The target is the ribonuclease VapC from Salinarimonas.

Target sequence: METDGDLLDGTTAYLDANILIAFVERRHERLLGIVARARAGRISLVTSELTLAEVIVGPMRDGASELLSQYRELFSQPDLLDVAPVTRAVLERSGEIRAGDGVKLADAIHLATAEIAGCKVFLSSDRRIRPRAPMIRIGIEAVVDGR

Starting binder: NSPAESERRRREILRGMREILERAIGILEKARDTGGDPELALNKARVLIRAMTEQYEVKDPELKRRVEGAREVQDLIEYLKEYKRRVERALQ

In silico complex, binder last:
């Protein structure tokens, strides 16, 4: 049953650490739909190798080996999630972003990664994240519910 | 910020708005043309336009009223195409 996810269909969406945590740990209903559409090839999902570093800190600190395995598995599915490397080009662009906007280094790396990957949407509920046009930030609470 | 940088940023925003308007129109046209759920299509277009107006700080009460109040897919298509033409003229 599904035309619900076509908001993002045909686009490339960047996922930050908080979105991936919501998917893996909270099994957020809207994100399950987005991931299902990505498995069907309707949406391209991108994140960074930096994101892996961010999401595993808690599980490693807490000894949550099952959760750690889930993150490792997620990041090993390139047909579902394109995990982009943190290249010199990304780092140089992140420096430009920080010089202009004063954002934290991690946020600048995510923004730079999304720009270089050609993402049209940055999925984040953080209103302080302001991608450069034409990329636009959309929060998961704004993704259409239900059918 | 220099005048040249301000103009470059303005044009980047206008190009971004055009792209988002095109995407919203495309969602609406697809629902119209394939018999899709009109309420869902209207809501998806509203998500895109709200994000556009928030991120680019577009202060246009008529745009907000027309987008939030539209009840027919075709009416919103026509309004957003008119709005897109205004954006395109500003890019000239």
């Amino acid at each position: 049953m599904e035309t619900d996810g076509d908001l993002l269909d045909g686009t490339t969406a960047y996922l930050d650490a908080n979105i991936l945590i919501a998917f893996v740990e909270r099994r957020h209903e809207r994100l399950l739909g987005i991931v299902a559409r990505a498995r069907a090839g309707r949406i391209s999902l991108v994140t960074s190798e930096l994101t892996l570093a961010e999401v595993i800190v808690g599980p490693m600190r807490d000894g949550a080996s099952e959760l750690l395995s889930q993150y490792r598995e997620l990041f090993s599915q390139p047909d579902l999630l394109d995990v982009a490397p943190v290249t010199r080009a990304v780092l140089e662009r992140s420096g430009e972003i920080r010089a202009g906007d004063g954002v934290k280094l991690a946020d600048a790396i995510h923004l730079a990664t999304a720009e270089i990957a050609g993402c049209k949407v940055f999925l984040s509920s953080d209103r302080r994240i302001r991608p450069r046009a034409p990329m636009i930030r959309i929060g998961i609470e704004a993704v259409v519910d239900g059918r | 910020n220099s005048p040249a940088e301000s103009e470059r940023r303005r044009r980047e925003i206008l190009r971004g708005m055009r792209e988002i308007l095109e995407r919203a129109i495309g969602i609406l046209e697809k629902a119209r043309d394939t018999g899709g759920d009109p309420e869902l299509a209207l809501n998806k277009a509203r998500v895109l336009i709200r994000a556009m107006t928030e991120q680019y700080e577009v202060k246009d009460p008529e745009l907000k009223r027309r987008v939030e109040g539209a009840r027919e897919v075709q009416d919103l298509i026509e309004y957003l195409k008119e709005y897109k033409r205004r954006v395109e003229r500003a890019l000239q």

All the structures and binding outcomes described here were computed, and none was measured.

## Round 1: R23K and I27R

Together, R23K and I27R seemed to hurt predicted binding badly, and the starting design remained the template, the best design so far. Both positions lay on the binder's first helix, where R23 had only grazed target L7, D9, T11 and K120, while I27 had rested against L7. The variant could not be placed reliably on the target. A charge beside that leucine was a plausible cause, but this round could not separate the two mutations.

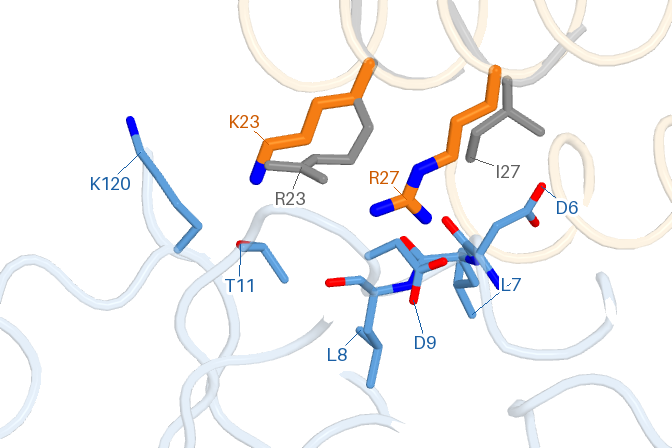
R23K and I27R laid onto the template's pose near target L7, D9, T11 and K120, with old side chains gray, new ones orange and target residues blue. The close-ups each come from a single predicted structure, whose polar contacts are dashed; the discussion ignores those that don't recur across predictions.

## Round 2: K44F

There was reason to expect stronger binding from K44F, and it became the template. On the second helix, the lysine had formed a salt bridge with target D6 and a hydrogen bond to the T3 backbone, while touching L7 and V144. The phenylalanine gave up those polar bonds and lay against target G5 to L7 and V143 to G146. A broad nonpolar ring apparently suited the space between these segments better than a flexible, charged chain.

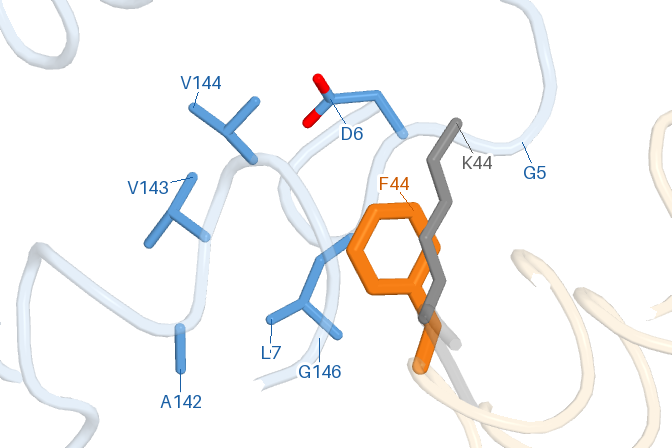
K44F with target G5 to L7, A142 to V144, and G146.

## Round 3: M52Q

M52Q was predicted to make the binder less potent, and was dropped. The methionine, on the second helix, had no lasting contact with the target, and the glutamine only brushed I136. Binder Y56 gained hydrogen bonds to the target backbone, but E54 lost its salt bridge with target R127 and Q55 lost its packing against I136. The cost therefore looked indirect, perhaps a disturbance of the neighboring residues.

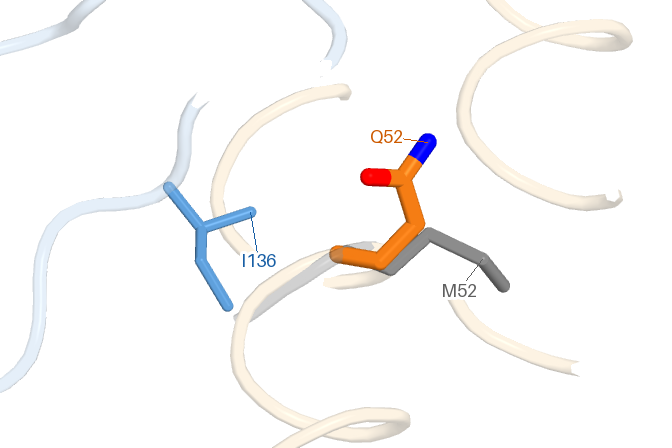
M52Q beside target I136.

## Round 4: A51V

The A51V mutation seemed to do serious harm in the prediction, and was not kept. The alanine's methyl group had sat against target I136, and with valine no dependable complex emerged. There may have been no room for a branched side chain where the second helix came so close to the target, and valine is also less comfortable in a helix.

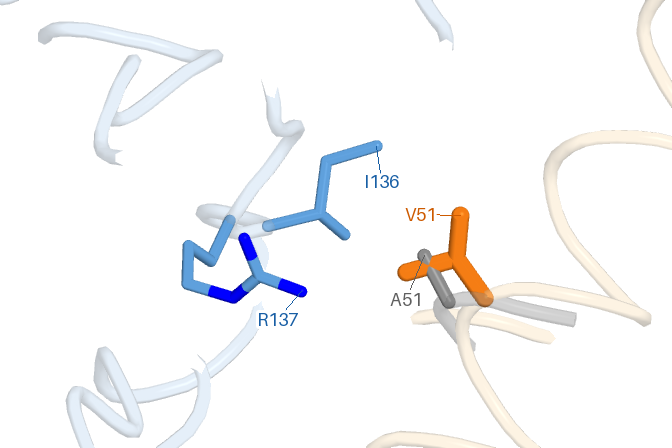
A51V beside target I136 and R137.

## Round 5: L48H

Much weaker binding was to be expected from L48H, so the template stood. The leucine, on the same face of the second helix as A51, had made a hydrophobic contact with target L7. The histidine variant had no convincing binding mode. Its small polar ring probably covered L7 poorly, and burying its nitrogens without suitable partners would have been costly.

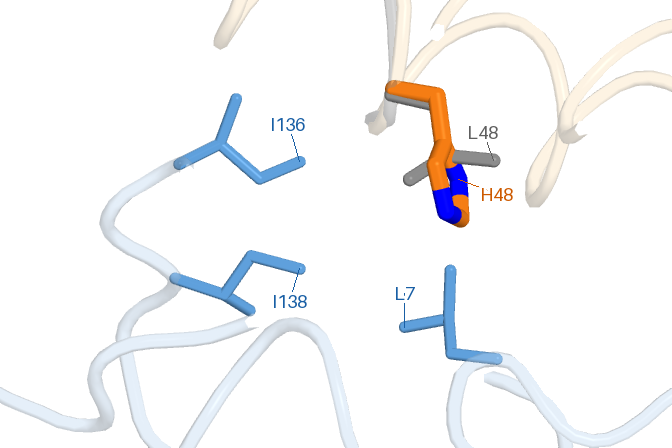
L48H among target L7, I136 and I138.

## Round 6: Q55Y

Q55Y left the modelled binder far less potent, and was discarded. Near the end of the second helix, the glutamine had lain against target I136 and R137 and hydrogen-bonded to the R137 backbone, while its own backbone bonded to R130. With tyrosine, the binder's position became uncertain. A slim amide can pair with the edge of a strand in a way that a bulky ring presumably could not.

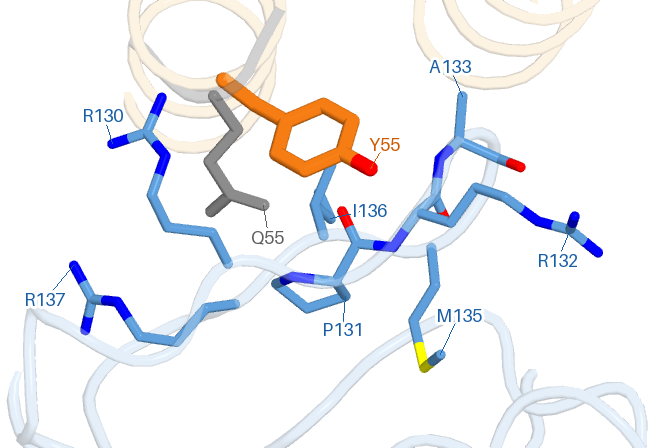
Q55Y laid onto the template's pose, with target R130 to A133 and M135 to R137.

## Round 7: N43T and A51P

The pairing of N43T with A51P appeared very damaging to predicted binding, and neither was retained. Binder N43 had touched target G146, and A51 had touched I136, but the variant gave no trustworthy complex to compare. Proline was the likelier culprit, since it breaks the backbone hydrogen bonding of a helix, although neither mutation was tested alone.

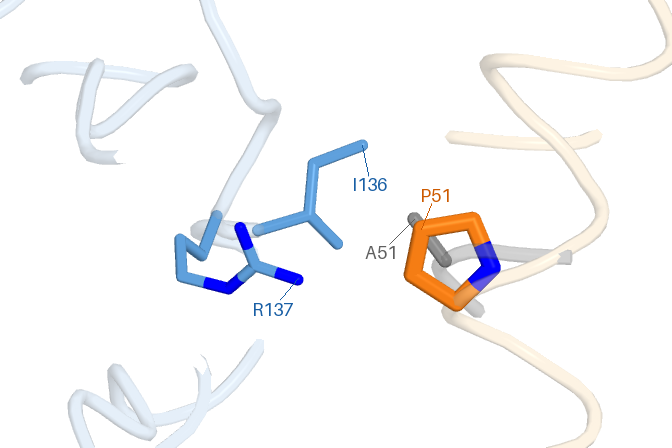
A51P laid onto the template's pose beside target I136 and R137.

## Round 8: I27R

There were grounds to expect far weaker binding from I27R alone, and the template was unchanged. The isoleucine's contact with target L7 gave way to a complex that could not be modelled with confidence. The long, charged arginine seemed a poor substitute for a compact hydrophobic group, even with acidic target residues nearby. This mutation could have accounted for round 1, leaving the effect of R23K unknown.

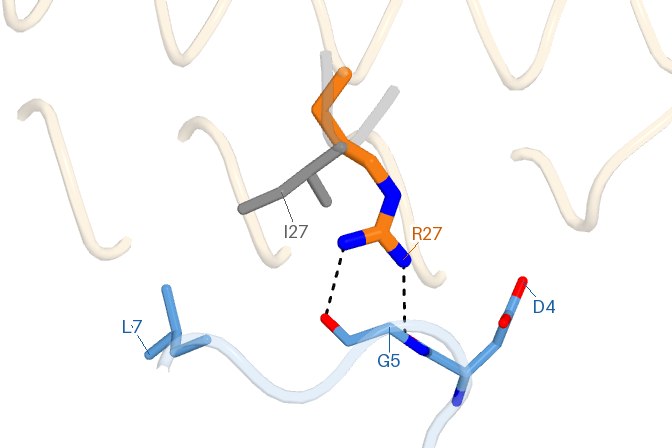
I27R near target D4, G5 and L7.

## Round 9: E19F and Y56F

E19F with Y56F made the binder more potent in the prediction, and both entered the template. On the first helix, E19 had formed a salt bridge with target K120 and touched P134, whereas F19 nestled among L7, T11, K120 and V121. At the end of the second helix, Y56 had contacted target A133 and P134 and hydrogen-bonded to the P134 backbone, whereas F56 lay against A133, M135 and I136.

The binder also shifted on the target. Its E12 reached A133 and P134 and its R23 settled against L7, while I27 and F44 lost touch with that leucine. Added hydrophobic burial was a reasonable explanation, but this round alone could not credit either mutation.

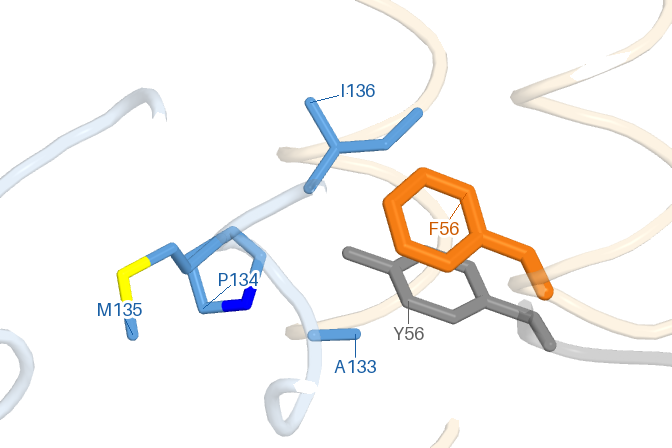
Y56F with target A133, P134, M135 and I136.

## Round 10: Q55Y

On the new template, Q55Y again seemed to hurt predicted binding severely, and was set aside. The glutamine had kept its bonds to target R130 and R137 and its contact with I136 through the shift, and the tyrosine variant again lacked a credible placement. The repeat suggested a local requirement for the glutamine's shape and hydrogen bonding.

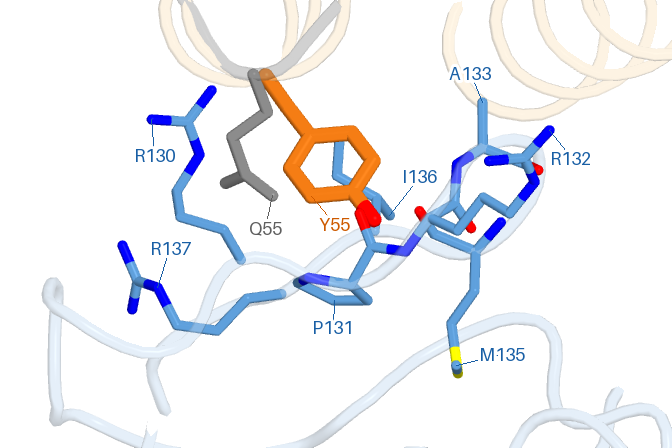
Q55Y overlaid on the template's pose near target R130, I136 and R137.

## Round 11: F19M

F19M was expected to weaken binding greatly, so the phenylalanine stayed. Its ring had engaged target L7, T11, K120 and V121, but the methionine lay against P134 instead. The binder moved, bringing F44 against target G5 and D6 and taking R23 off L7. Being hydrophobic was apparently not enough here, and the site seemed to need the breadth and rigidity of a ring.

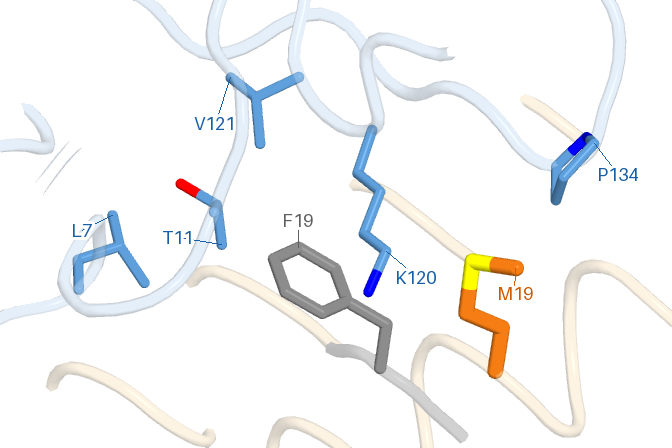
F19M with target L7, T11, K120, V121 and P134.

## Round 12: V47L

V47L left the binder about equally potent by computation, and the template kept its valine. That residue, on the second helix, had touched target A142, and the leucine held this contact while extending to E141. The extra reach toward a charged, probably exposed residue seemed to bury little of value.

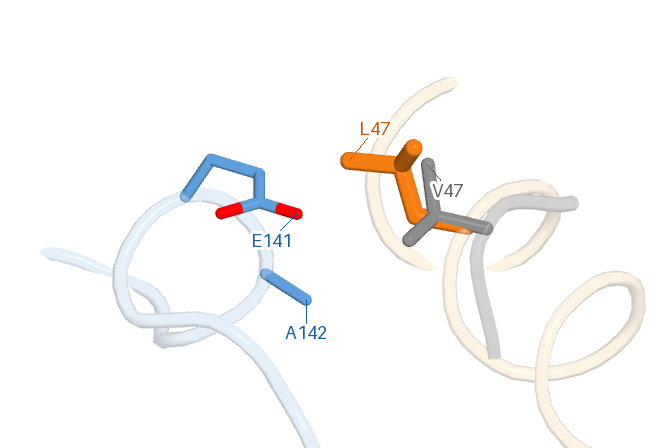
V47L beside target E141 and A142.

## Round 13: I27V

The I27V mutation seemed to hurt modelled binding, and was not adopted. Since the shift in round 9, the isoleucine had rested against target G5, and the shorter valine only skimmed G5 and V144. Because glycine has no side chain, the binder probably needed the isoleucine's full length to close the gap.

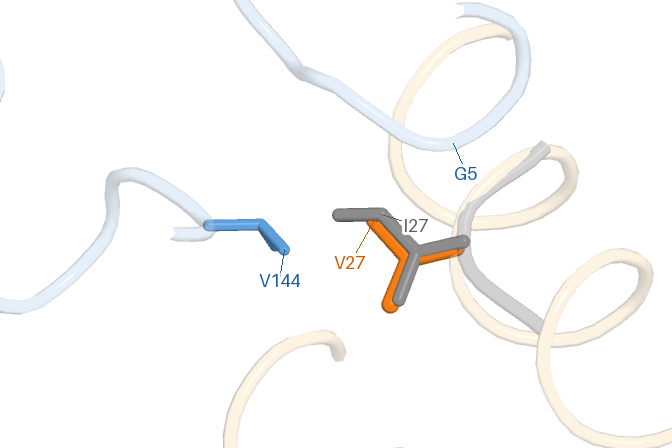
I27V near target G5 and V144.

## Round 14: F56Y

There was reason to expect neither stronger nor weaker binding from F56Y, and F56 remained. Both rings lay against target A133 and I136. The tyrosine added hydrogen bonds to the backbone of P134 and M135, while binder Q55 lost its packing against I136, so the changes may have cancelled. Taken with round 11, this pointed to E19F as the main source of the gain in round 9.

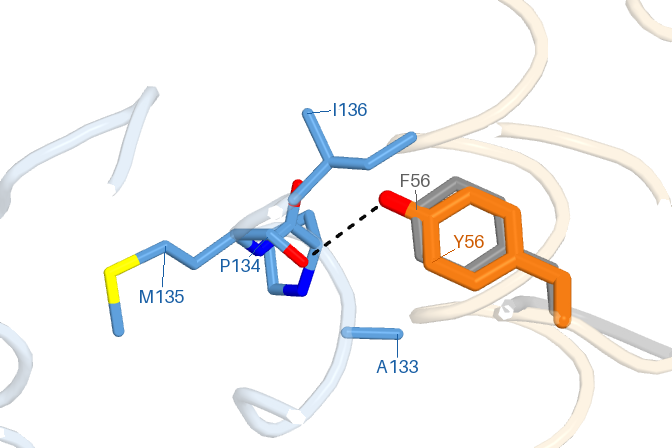
F56Y against target A133 to I136.

## Round 15: L48Y

L48Y was predicted to render the binder more potent, and became the template. The leucine had touched only target L7. The tyrosine contacted D6, L7 and A142 and hydrogen-bonded to the backbone of both L7 and A142, linking two segments far apart in the target's sequence. Elsewhere, binder I27 gained contact with D6 and A51 returned to I136, although K30 left G5.

Unlike the histidine tried on an earlier template, tyrosine offered a larger nonpolar ring with a polar group at its tip. It probably had the length to reach backbone partners while still covering L7.

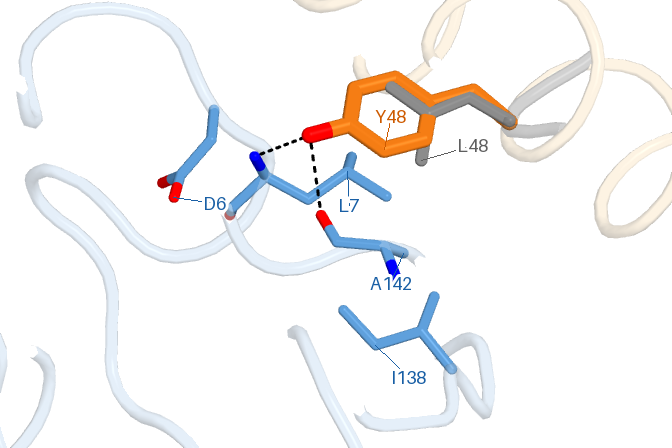
L48Y among target D6, L7, I138 and A142.

## Round 16: Y48L and M52F

Combining Y48L with M52F seemed to hurt predicted binding greatly, and the template was retained. The leucine touched target L7 and I138 but lost the tyrosine's backbone hydrogen bonds. F52 pressed against target I136, which the methionine had hardly reached. Binder Q55 gained backbone partners, while E12 lost a salt bridge with target R132. Undoing the previous gain probably explained part of the loss, but the share due to M52F was unresolved.

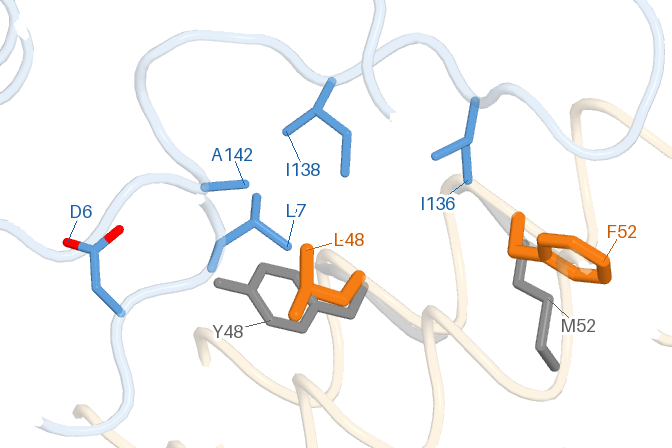
Y48L and M52F with target D6, L7, I136, I138 and A142.

## Round 17: R23E

Far weaker binding was expected from R23E, which was rejected. In the template, the arginine lay against target L7 and hydrogen-bonded to the backbone of D6, L7 and D9. The glutamate made no persistent contact, and the binder shifted, pulling F19 off L7 and I27 off D6. A carboxylate cannot donate hydrogen bonds to backbone carbonyls, and it was probably repelled by this acidic loop as well.

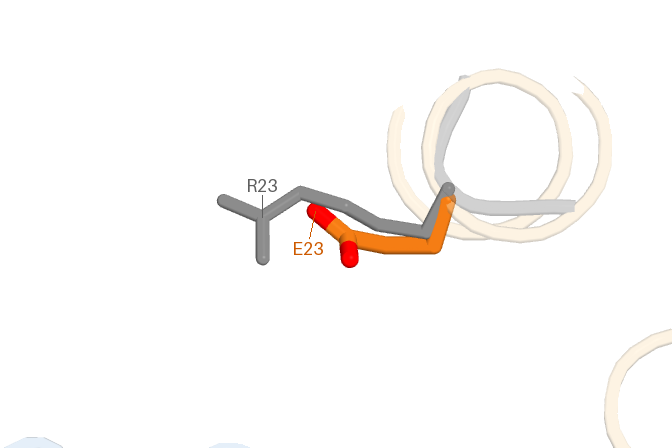
R23E with the old binder laid onto the new pose, where no target residue is near enough to be drawn.

## Round 18: F19M and E54Y

F19M with E54Y made the binder much less potent in the prediction, and neither was carried forward. The methionine touched target K120 and P134 but lost the ring's contacts with L7 and T11. On the second helix, E54 had bonded to target R130 through its backbone, and the tyrosine both contacted and hydrogen-bonded to that arginine. The binder shifted, with R23 leaving L7. F19M had already been very costly alone, so little could be concluded about E54Y.

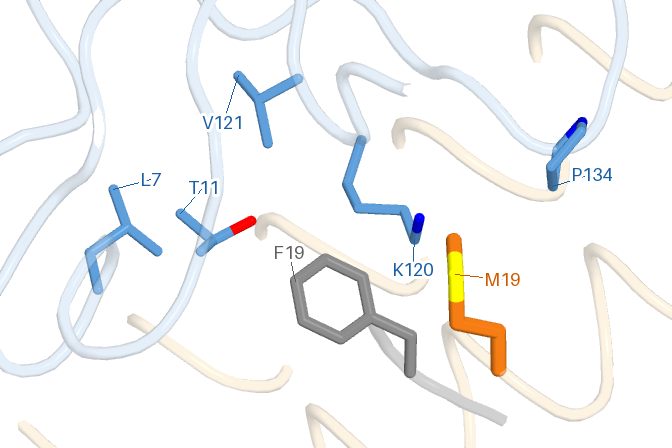
F19M near target L7, T11, K120, V121 and P134.

## What the predictions favored

The best design was the one from round 15, carrying E19F, K44F, L48Y and Y56F. It was predicted to bind far better than the starting design, through a confidently modelled interface.

Final binder: NSPAESERRRREILRGMRFILERAIGILEKARDTGGDPELALNFARVYIRAMTEQFEVKDPELKRRVEGAREVQDLIEYLKEYKRRVERALQ

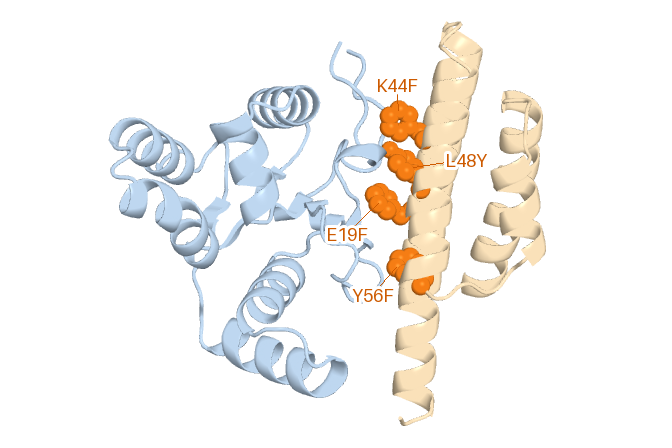
The final complex, with the target pale blue, the binder pale orange and the side chains that differ from the start as orange spheres.

The predictions favored aromatic side chains around target L7 and the segment from A142 to V144. Binder F19 covered L7, T11 and K120, F44 covered A142 to V144, and Y48 bridged L7 and A142 with both packing and hydrogen bonds. At positions 19 and 44, rings were preferred even at the price of a salt bridge. Beside them, the target's acidic loop was best met by an arginine at binder position 23, bonding to its backbone, and an isoleucine at 27.

Around target I136 and R137, the models favored a small alanine at binder position 51 and a hydrogen-bonding glutamine at 55. Binder E12 and E57 formed flanking salt bridges with target R132 and R130, though neither was mutated. Position 56 accepted phenylalanine or tyrosine, and 47 accepted valine or leucine.

The predictions argued against methionine at 19, a negative charge at 23, arginine or a shorter side chain at 27, histidine at 48, valine and probably proline at 51, glutamine at 52 and tyrosine at 55.